The target is the Host attachment protein from Pseudomonadota, and the binder is a minibinder of 94 residues.

Target sequence: MTIIYPHTALIGVADGGGAKFFRNPGQGGSLALQAEGDFQPAHGACNSPAGHRPPGEPSKETQEAAFAKQLANELYRRAHIADFAALVLIADPQTLGQIRPSLHKEVQSRMISEHAKTLIKASIKDIERSLS

Starting design, the first template: SPRTEKVALLIDGREIEVELTVEDDGTIREAFATVEKANASIILKLMNAIQALADAKDVIVHLTDKDGETKDYKLSDVDDAEDFDGTITITVLN

Every structure and every binding outcome here is computed by a structure prediction model; no assay has measured any of it.

Problem: Determine whether the variant with histidine in place of Asp12, leucine in place of Glu17 and asparagine in place of Ala52 retains, exceeds, or falls short of the binding of the template.

Solution: It is predicted to fall far short, so the template stays. In the template, loop residue Asp12 hydrogen-bonds through its backbone to target Ser113 and through its side chain to the backbone of target Glu114. Glu17, on strand 2, touches target Met1, and Ala52, on helix 1, sits against target Pro6 and Ala85. The model cannot place the variant reliably. Asparagine is bulkier and more polar than alanine, which may suit Pro6 poorly, but three mutations arrive together and none can be blamed alone.

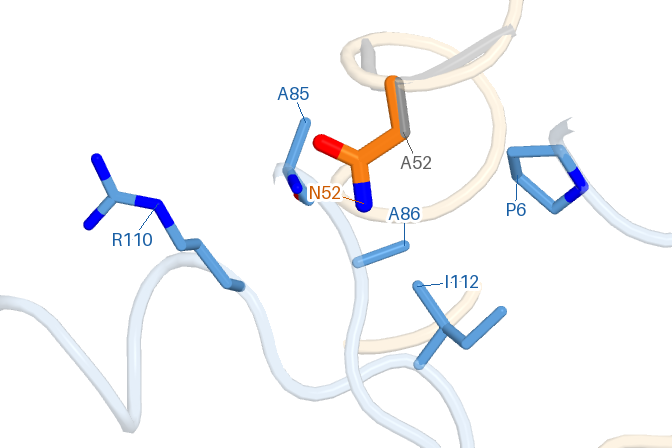
Close-up of asparagine in place of Ala52, the variant laid onto the earlier design's pose, with target Pro6, Ala85 and Ile112 among the residues drawn; the old side chain is gray, the new one orange and the target blue. These views use one predicted model apiece and draw its polar contacts as dashes; only those that persist from model to model count as bonds in the text.

Problem: If leucine were put in place of Ala49, would binding to the target suffer?

Solution: Yes, a large loss is predicted, and the template is kept. Ala49 lies on helix 1 against target Ile112. Leucine still meets Ile112 and adds target Pro6, yet binder Lys6 loses Met1, and binder Lys45 loses both its contact and its salt bridge with Glu114. The larger side chain probably disturbs its neighbors more than its own new contact repays.

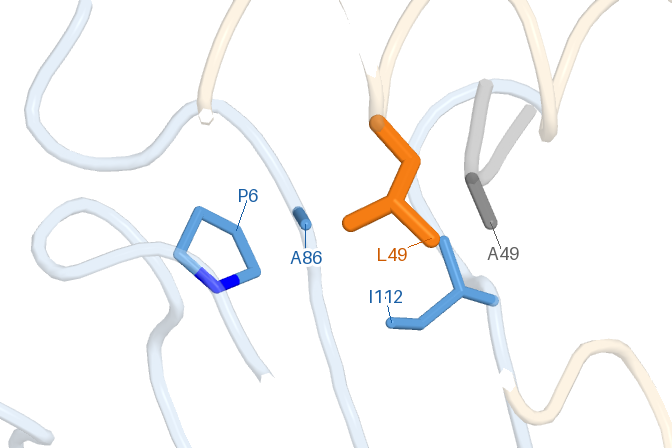
Close-up of leucine in place of Ala49, with target Pro6, Ala86 and Ile112.

Problem: Which better describes the variant with arginine in place of Lys6, aspartate in place of Glu15 and arginine in place of Leu53: a stronger binder than the template, or a weaker one?

Solution: A much weaker one, by prediction; the template is unchanged. Lys6 on strand 1 rests on target Met1, Glu15 on strand 2 on target Ile3, and Leu53 on helix 1 on target Ile4 and Pro6. None of these contacts can be read with confidence in the variant. A charged arginine is likely a poor match for the greasy surface under Leu53, though the trio doesn't show which mutation does the damage.

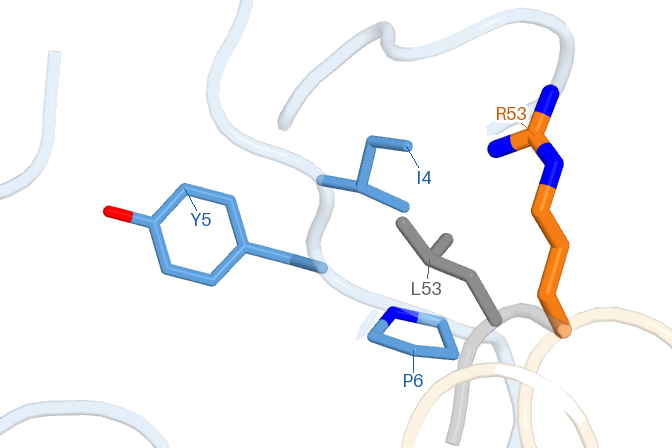
Close-up of arginine in place of Leu53, with target Ile4, Tyr5 and Pro6.

Problem: Determine whether the variant with isoleucine in place of Val7, arginine in place of Glu17 and serine in place of Leu53 retains, exceeds, or falls short of the binding of the template.

Solution: It falls far short in the model's estimate, and nothing is carried forward. Val7, on strand 1, touches target Ile4; Glu17 touches Met1; Leu53 covers Ile4 and Pro6. The variant has no dependable predicted interface to compare. Serine is small and polar, so it probably gives up much of leucine's greasy contact, but the other two mutations may share the blame.

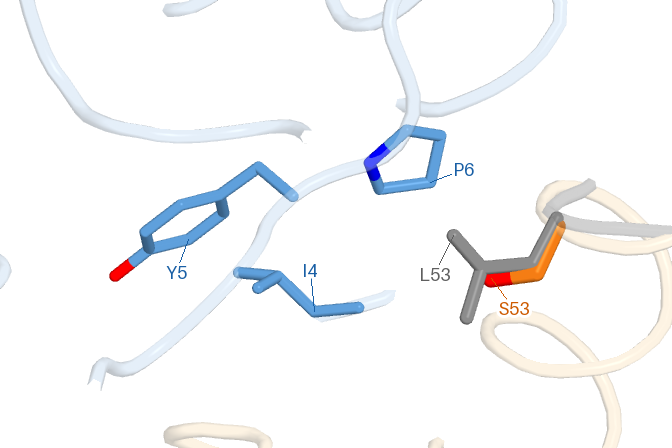
Close-up of serine in place of Leu53, the variant laid onto the earlier design's pose, with target Ile4, Tyr5 and Pro6.

Problem: If lysine were put in place of Phe32, would binding to the target suffer?

Solution: No, binding is predicted to improve, and clearly. Lys32 is carried forward into a new template. The residue is on strand 3, and neither phenylalanine nor lysine makes a steady contact with the target. The interface contacts therefore leave the gain unexplained.

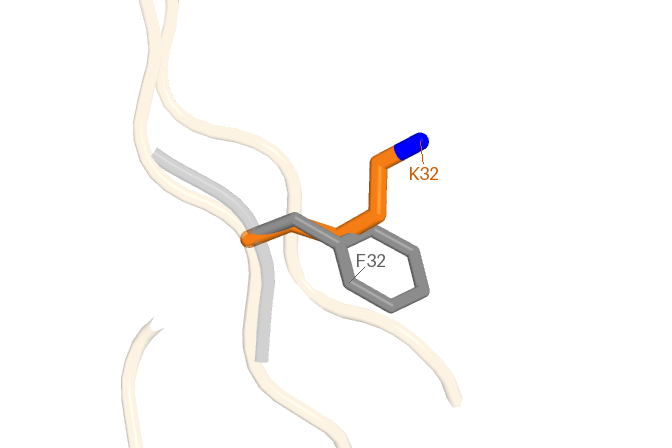
Close-up of lysine in place of Phe32; no target residue is close enough to be drawn.

Problem: Which better describes the variant with valine in place of Ala81: a stronger binder than the template, or a weaker one?

Solution: Neither; the two are predicted to bind about equally, and the template keeps Ala81. This loop position has no steady target contact with either side chain. Elsewhere, binder Asn48 loses its side-chain hydrogen bond to the backbone of target Gln108, apparently at little overall cost.

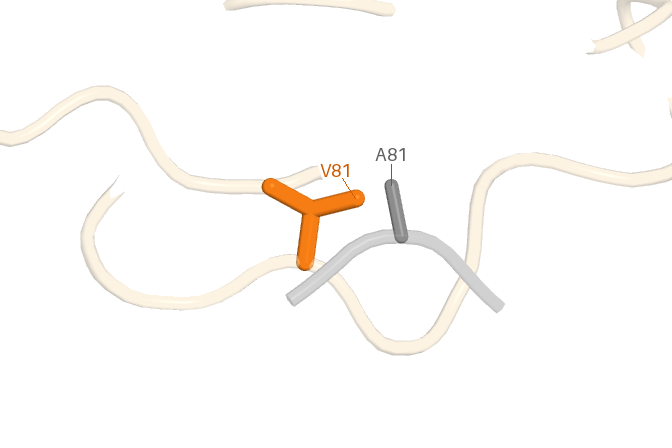
Close-up of valine in place of Ala81; no target residue is close enough to be drawn.

Problem: Determine whether the variant with asparagine in place of Lys45 retains, exceeds, or falls short of the binding of the template.

Solution: It is predicted to fall far short, so Lys45 stays. On helix 1, Lys45 lies against target Met111, Ile112 and Glu114 and forms a salt bridge with Glu114. Asparagine keeps Met111 and Ile112 but loses Glu114, while binder Asn48 gains a hydrogen bond to the backbone of target Ser109. Asparagine carries no charge, so the lost salt bridge is a likely reason for the drop.

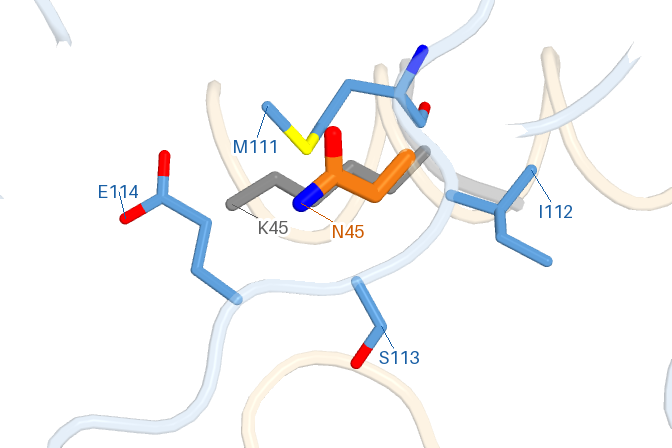
Close-up of asparagine in place of Lys45, with target Met111, Ile112, Ser113 and Glu114.

Problem: If threonine were put in place of Leu10, glutamine in place of Asp12 and phenylalanine in place of Ala52, would binding to the target suffer?

Solution: Yes, severely, according to the model, and the template stands. Leu10, on strand 1, touches target Ile3, His115 and Leu131, and its backbone hydrogen-bonds to Ser113. Asp12 bonds to Ser113 and Glu114, and Ala52 touches Pro6. The variant's own contacts are too uncertain to read. Threonine offers less greasy surface than leucine, a plausible weakness, but the three mutations can't be separated.

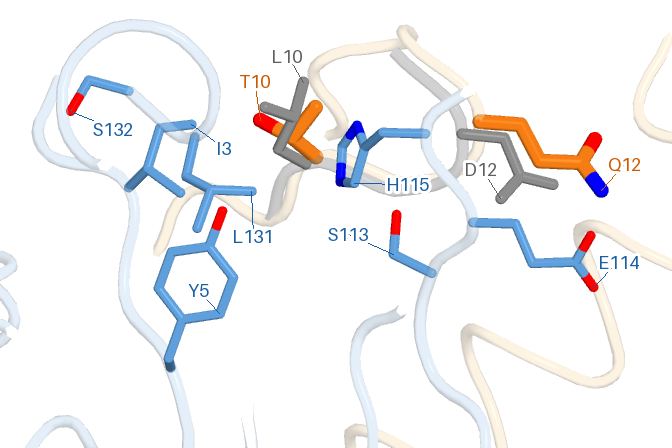
Close-up of threonine in place of Leu10 and glutamine in place of Asp12, the variant laid onto the earlier design's pose, with target Ile3, Ser113, Glu114, His115 and Leu131 among the residues drawn.

Problem: Which better describes the variant with glutamine in place of Lys45: a stronger binder than the template, or a weaker one?

Solution: A far weaker one, the model predicts; Lys45 remains in the template. There it touches Met111, Ile112 and Glu114 on the target and pairs with Glu114's charge. Glutamine gives no pose firm enough to list its contacts. It is longer than asparagine but equally uncharged, so loss of the positive charge is again a reasonable suspect.

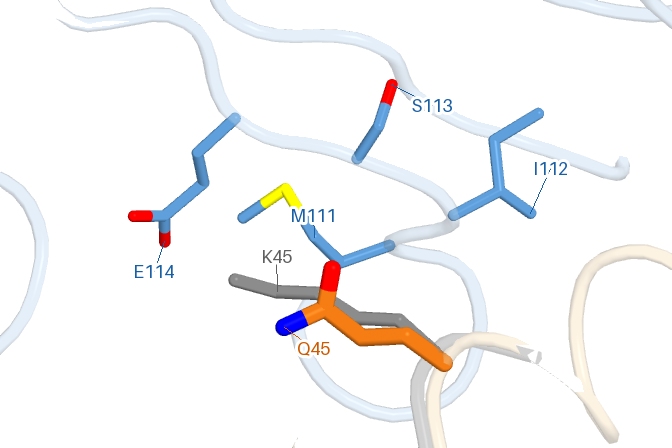
Close-up of glutamine in place of Lys45, with target Met111, Ile112, Ser113 and Glu114.

Problem: Determine whether the variant with glutamate in place of Ala8, glutamate in place of Leu10 and serine in place of Ala52 retains, exceeds, or falls short of the binding of the template.

Solution: It falls far short by prediction, and the template is retained. Ala8, on strand 1, touches target Met1 and Ile3 and shares a backbone-to-backbone hydrogen bond with Ile4. Leu10 meets Ile3, His115 and Leu131, and Ala52 meets Pro6. The model loses confidence in the whole arrangement. Two negative charges facing mostly greasy residues probably hurt, though the share due to each mutation is unknown.

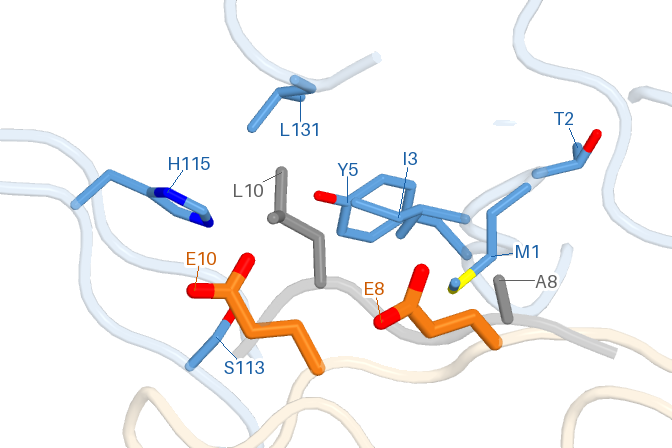
Close-up of glutamate in place of Leu10 and of Ala8, with target Met1, Ile3, His115 and Leu131 among the residues drawn.

Problem: If methionine were put in place of Leu10, alanine in place of Glu15 and methionine in place of Glu17, would binding to the target suffer?

Solution: Yes, a large drop is expected, and the template doesn't change. Leu10 serves Ile3, His115 and Leu131 of the target, while Glu15 and Glu17 touch Ile3 and Met1. No trustworthy contacts emerge for the replacements. Alanine is much shorter than glutamate and may not reach Ile3, but this combination cannot isolate that effect.

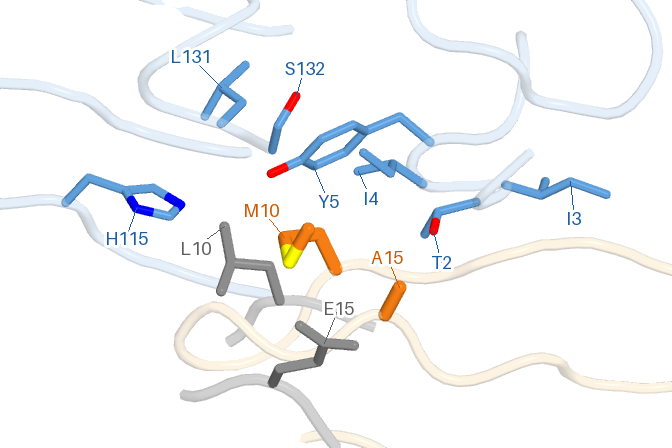
Close-up of methionine in place of Leu10 and alanine in place of Glu15, with target Ile3, His115 and Leu131 among the residues drawn.

Problem: Which better describes the variant with glutamate in place of Lys45: a stronger binder than the template, or a weaker one?

Solution: A much weaker one, in the model's prediction, and Lys45 is kept. The template's lysine touches Met111 and Ile112 and forms its salt bridge with target Glu114. With glutamate, the binder's placement becomes unreliable. Here the charge is reversed, so repulsion from Glu114 probably replaces attraction.

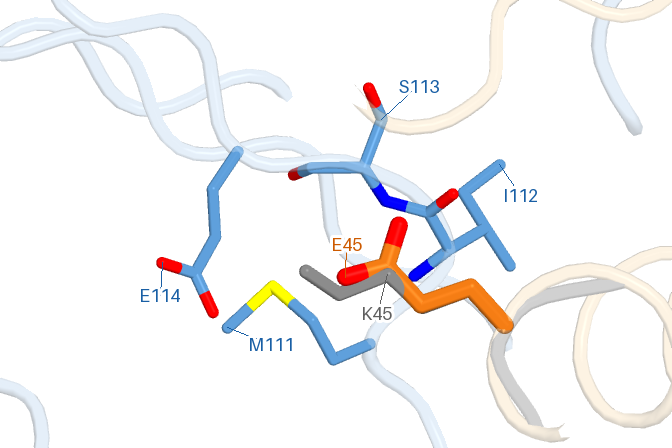
Close-up of glutamate in place of Lys45, the variant laid onto the earlier design's pose, with target Met111, Ile112, Ser113 and Glu114.

Problem: Determine whether the variant with serine in place of Asn48, leucine in place of Ala49 and valine in place of Ala52 retains, exceeds, or falls short of the binding of the template.

Solution: It is predicted to fall far short; all three positions stay as they are. On helix 1, Asn48 hydrogen-bonds through its side chain to the backbones of target Gln108 and Met111 and touches Ser109. Ala49 meets Ile112, and Ala52 meets Pro6. The variant has no settled predicted pose. Leucine at position 49 is already predicted to be very costly by itself, so its bulk probably contributes, while the effects of serine and valine stay unresolved.

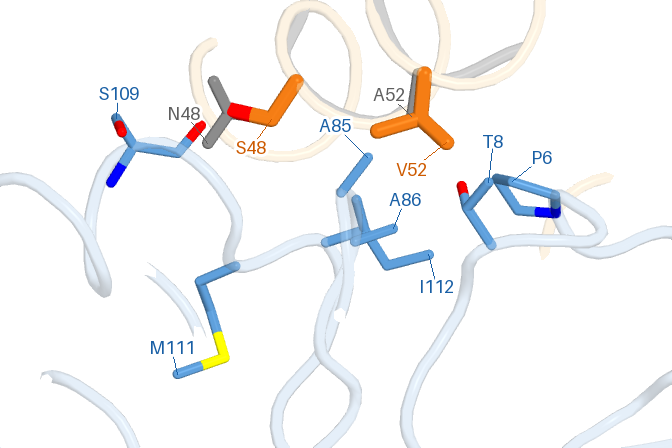
Close-up of serine in place of Asn48 and valine in place of Ala52, the variant laid onto the earlier design's pose, with target Pro6, Ser109, Met111 and Ile112 among the residues drawn.

Problem: If aspartate were put in place of Glu15, would binding to the target suffer?

Solution: Yes, binding is predicted to suffer plainly, though less drastically than with most losing mutations so far. The template keeps Glu15, which lies against target Ile3 from strand 2. Aspartate retains only a marginal contact there. It has the same charge but a shorter side chain, so reduced reach is the likely cause.

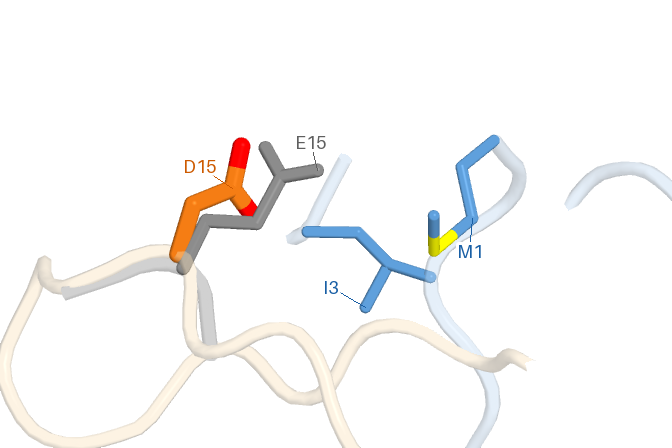
Close-up of aspartate in place of Glu15, with target Met1 and Ile3.

Problem: Which better describes the variant with serine in place of Val7, arginine in place of Ile11 and leucine in place of Asp12: a stronger binder than the template, or a weaker one?

Solution: A far weaker one, by prediction, so the template holds. Val7 touches target Ile4; Ile11, also on strand 1, has only a faint contact with Ile112 and Ser113; Asp12 bonds to Ser113 and Glu114. The model finds no convincing interface for the variant. Leucine's side chain cannot hydrogen-bond as aspartate's does, which may matter, but the three changes are entangled.

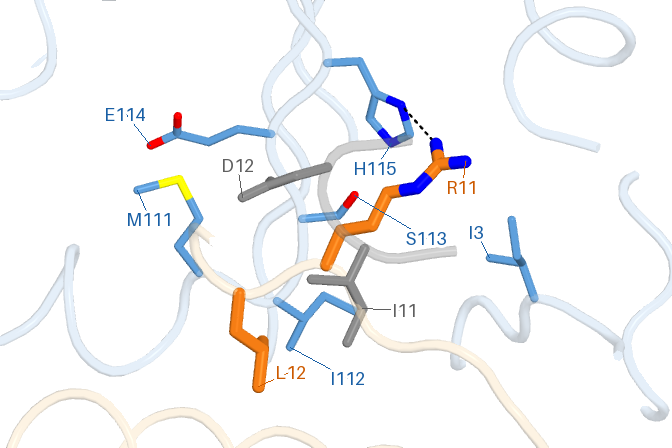
Close-up of arginine in place of Ile11 and leucine in place of Asp12, with target Ile112, Ser113 and Glu114 among the residues drawn.

Problem: Determine whether the variant with tyrosine in place of Asn48, valine in place of Ala81 and glutamate in place of Asp83 retains, exceeds, or falls short of the binding of the template.

Solution: It is predicted to exceed it clearly, and all three mutations join Lys32 in the new template. Asn48's hydrogen bonds to Gln108 and Met111 disappear; Tyr48 instead lies against target Ala85, Ser109 and Arg110. Binder Leu9 gains Pro6, Ile11 gains a firmer contact with Ile112, and Asp12 gains a backbone-to-backbone hydrogen bond with Ile112. In exchange, Leu10 loses His115, Leu131 and its bond to Ser113. Loop positions 81 and 83 have no steady target contact before or after. Tyrosine's larger aromatic surface probably helps, but although Val81 alone is neutral, Glu83 is never tested alone, so the credit stays shared.

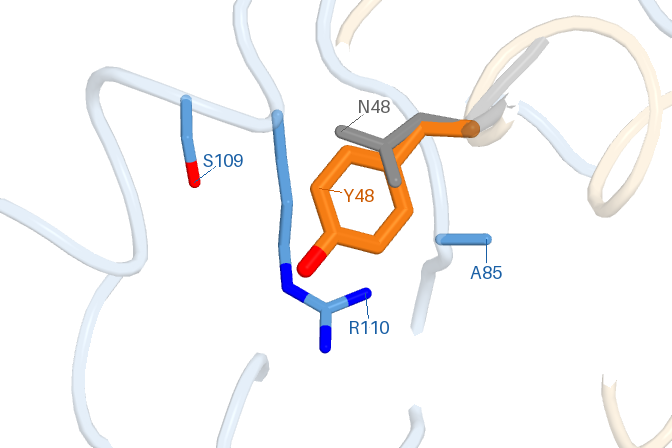
Close-up of tyrosine in place of Asn48, the old binder laid onto the new pose, with target Ala85, Ser109 and Arg110.

Problem: If phenylalanine were put in place of Leu53, would binding to the target suffer?

Solution: Yes, a large loss is predicted, and the template keeps Leu53. Phenylalanine holds on to target Ile4 and Pro6 and even adds Gly28. Elsewhere, however, binder Lys6 loses Met1 and Tyr48 loses Ala85. The bulkier ring is probably accommodated at its neighbors' expense.

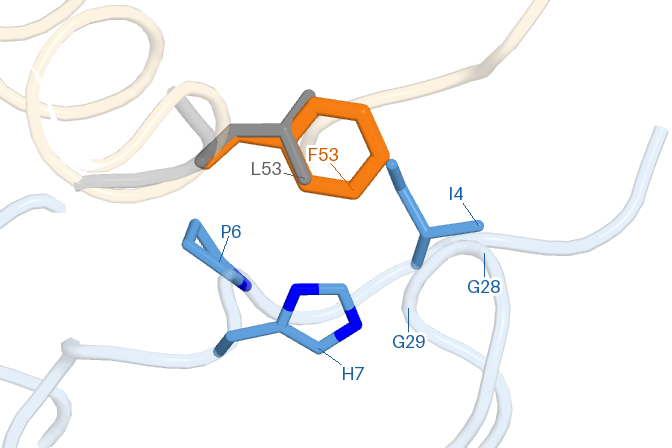
Close-up of phenylalanine in place of Leu53, with target Ile4, Pro6 and Gly28 among the residues drawn.

Problem: Which better describes the variant with alanine in place of Lys6, glycine in place of Lys45 and tryptophan in place of Tyr48: a stronger binder than the template, or a weaker one?

Solution: A much weaker one, the model predicts, and the template survives intact. In it, Lys6 touches Met1, and Tyr48 touches Ala85, Ser109 and Arg110. Lys45 now rests on Ser109, Met111 and Ile112, with a side-chain hydrogen bond to the backbone of Met111. The variant's contacts can't be trusted. Glycine has no side chain to supply what Lys45 does, a likely handicap, but tryptophan and alanine cannot be judged separately.

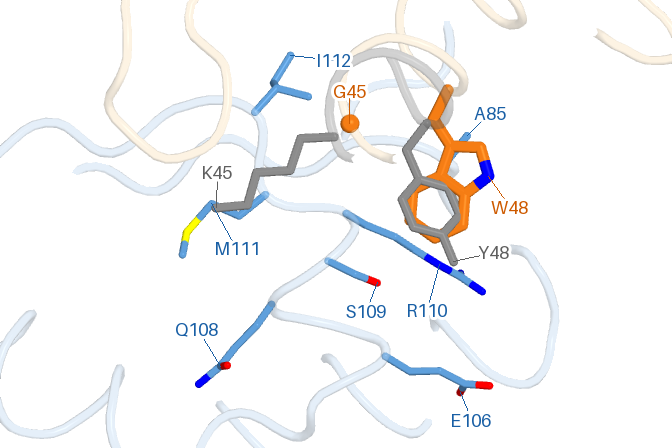
Close-up of tryptophan in place of Tyr48 and glycine in place of Lys45, with target Ala85, Ser109, Arg110 and Met111 among the residues drawn.

Problem: Determine whether the variant with phenylalanine in place of Lys45 retains, exceeds, or falls short of the binding of the template.

Solution: It falls far short, according to the prediction, and Lys45 stays. The lysine's contacts with target Ser109, Met111 and Ile112, and its hydrogen bond to Met111's backbone, have no reliable counterpart in the variant. Phenylalanine is greasy and uncharged, and its side chain cannot form an ordinary hydrogen bond, which probably counts against it.

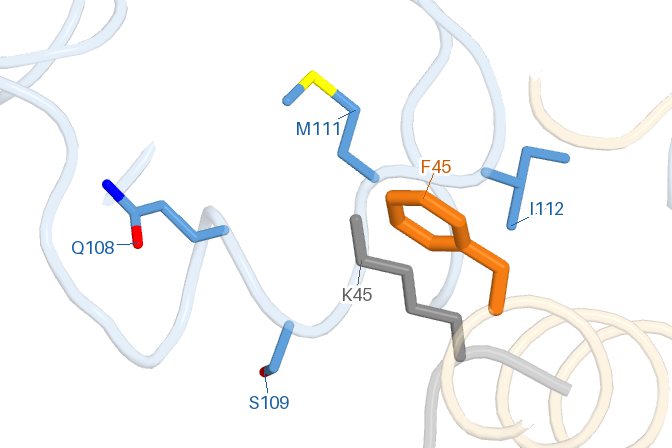
Close-up of phenylalanine in place of Lys45, with target Gln108, Ser109, Met111 and Ile112.

The overall best is therefore the last template, the starting design with Lys32, Tyr48, Val81 and Glu83. It is predicted to bind far better than the start.

Final design: SPRTEKVALLIDGREIEVELTVEDDGTIREAKATVEKANASIILKLMYAIQALADAKDVIVHLTDKDGETKDYKLSDVDDVEEFDGTITITVLN

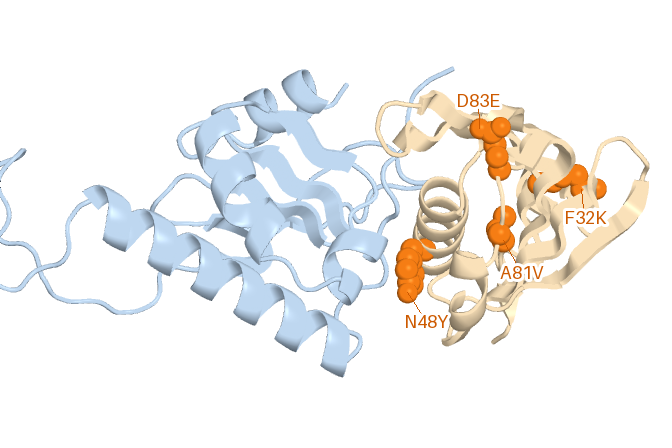
The whole final complex, target pale blue and binder pale orange, with the side chains that differ from the start as orange spheres.

What does this target want from a binder? The predictions favor a strand and a helix that together cover two stretches of the target, Met1 to Pro6 and Ser109 to Ile112. On strand 1, Val7, Ala8, Leu9, Leu10 and Ile11 supply small or greasy side chains, and Ala8 adds a backbone hydrogen bond to Ile4. Polar or charged replacements at 7, 8, 10 and 11 appear only in losing combinations, so avoiding them is sensible but unproven.

On helix 1, Lys45 is the clearest requirement. Asparagine, glutamine, glutamate and phenylalanine each cost a great deal alone, so the predictions favor a long, positively charged side chain there. The salt bridge to Glu114 is not among the final design's contacts, so it may not be the whole reason, and arginine remains untried. Position 49 should stay small, since leucine alone is costly. Position 53 favors leucine: phenylalanine alone is costly, and arginine and serine fail in company. Alanine at 52 is the safest choice, though its replacements are never tested alone. Tyrosine at 48 looks favorable, with its credit shared.

On strand 2, Glu15 needs its full length to reach Ile3, as the plain loss with aspartate suggests. Evidence for Lys6, Asp12 and Glu17 comes only from combinations, so keeping them is the cautious choice. Finally, Lys32 is a reminder that a position without target contacts can still shift the prediction, for reasons the interface does not reveal.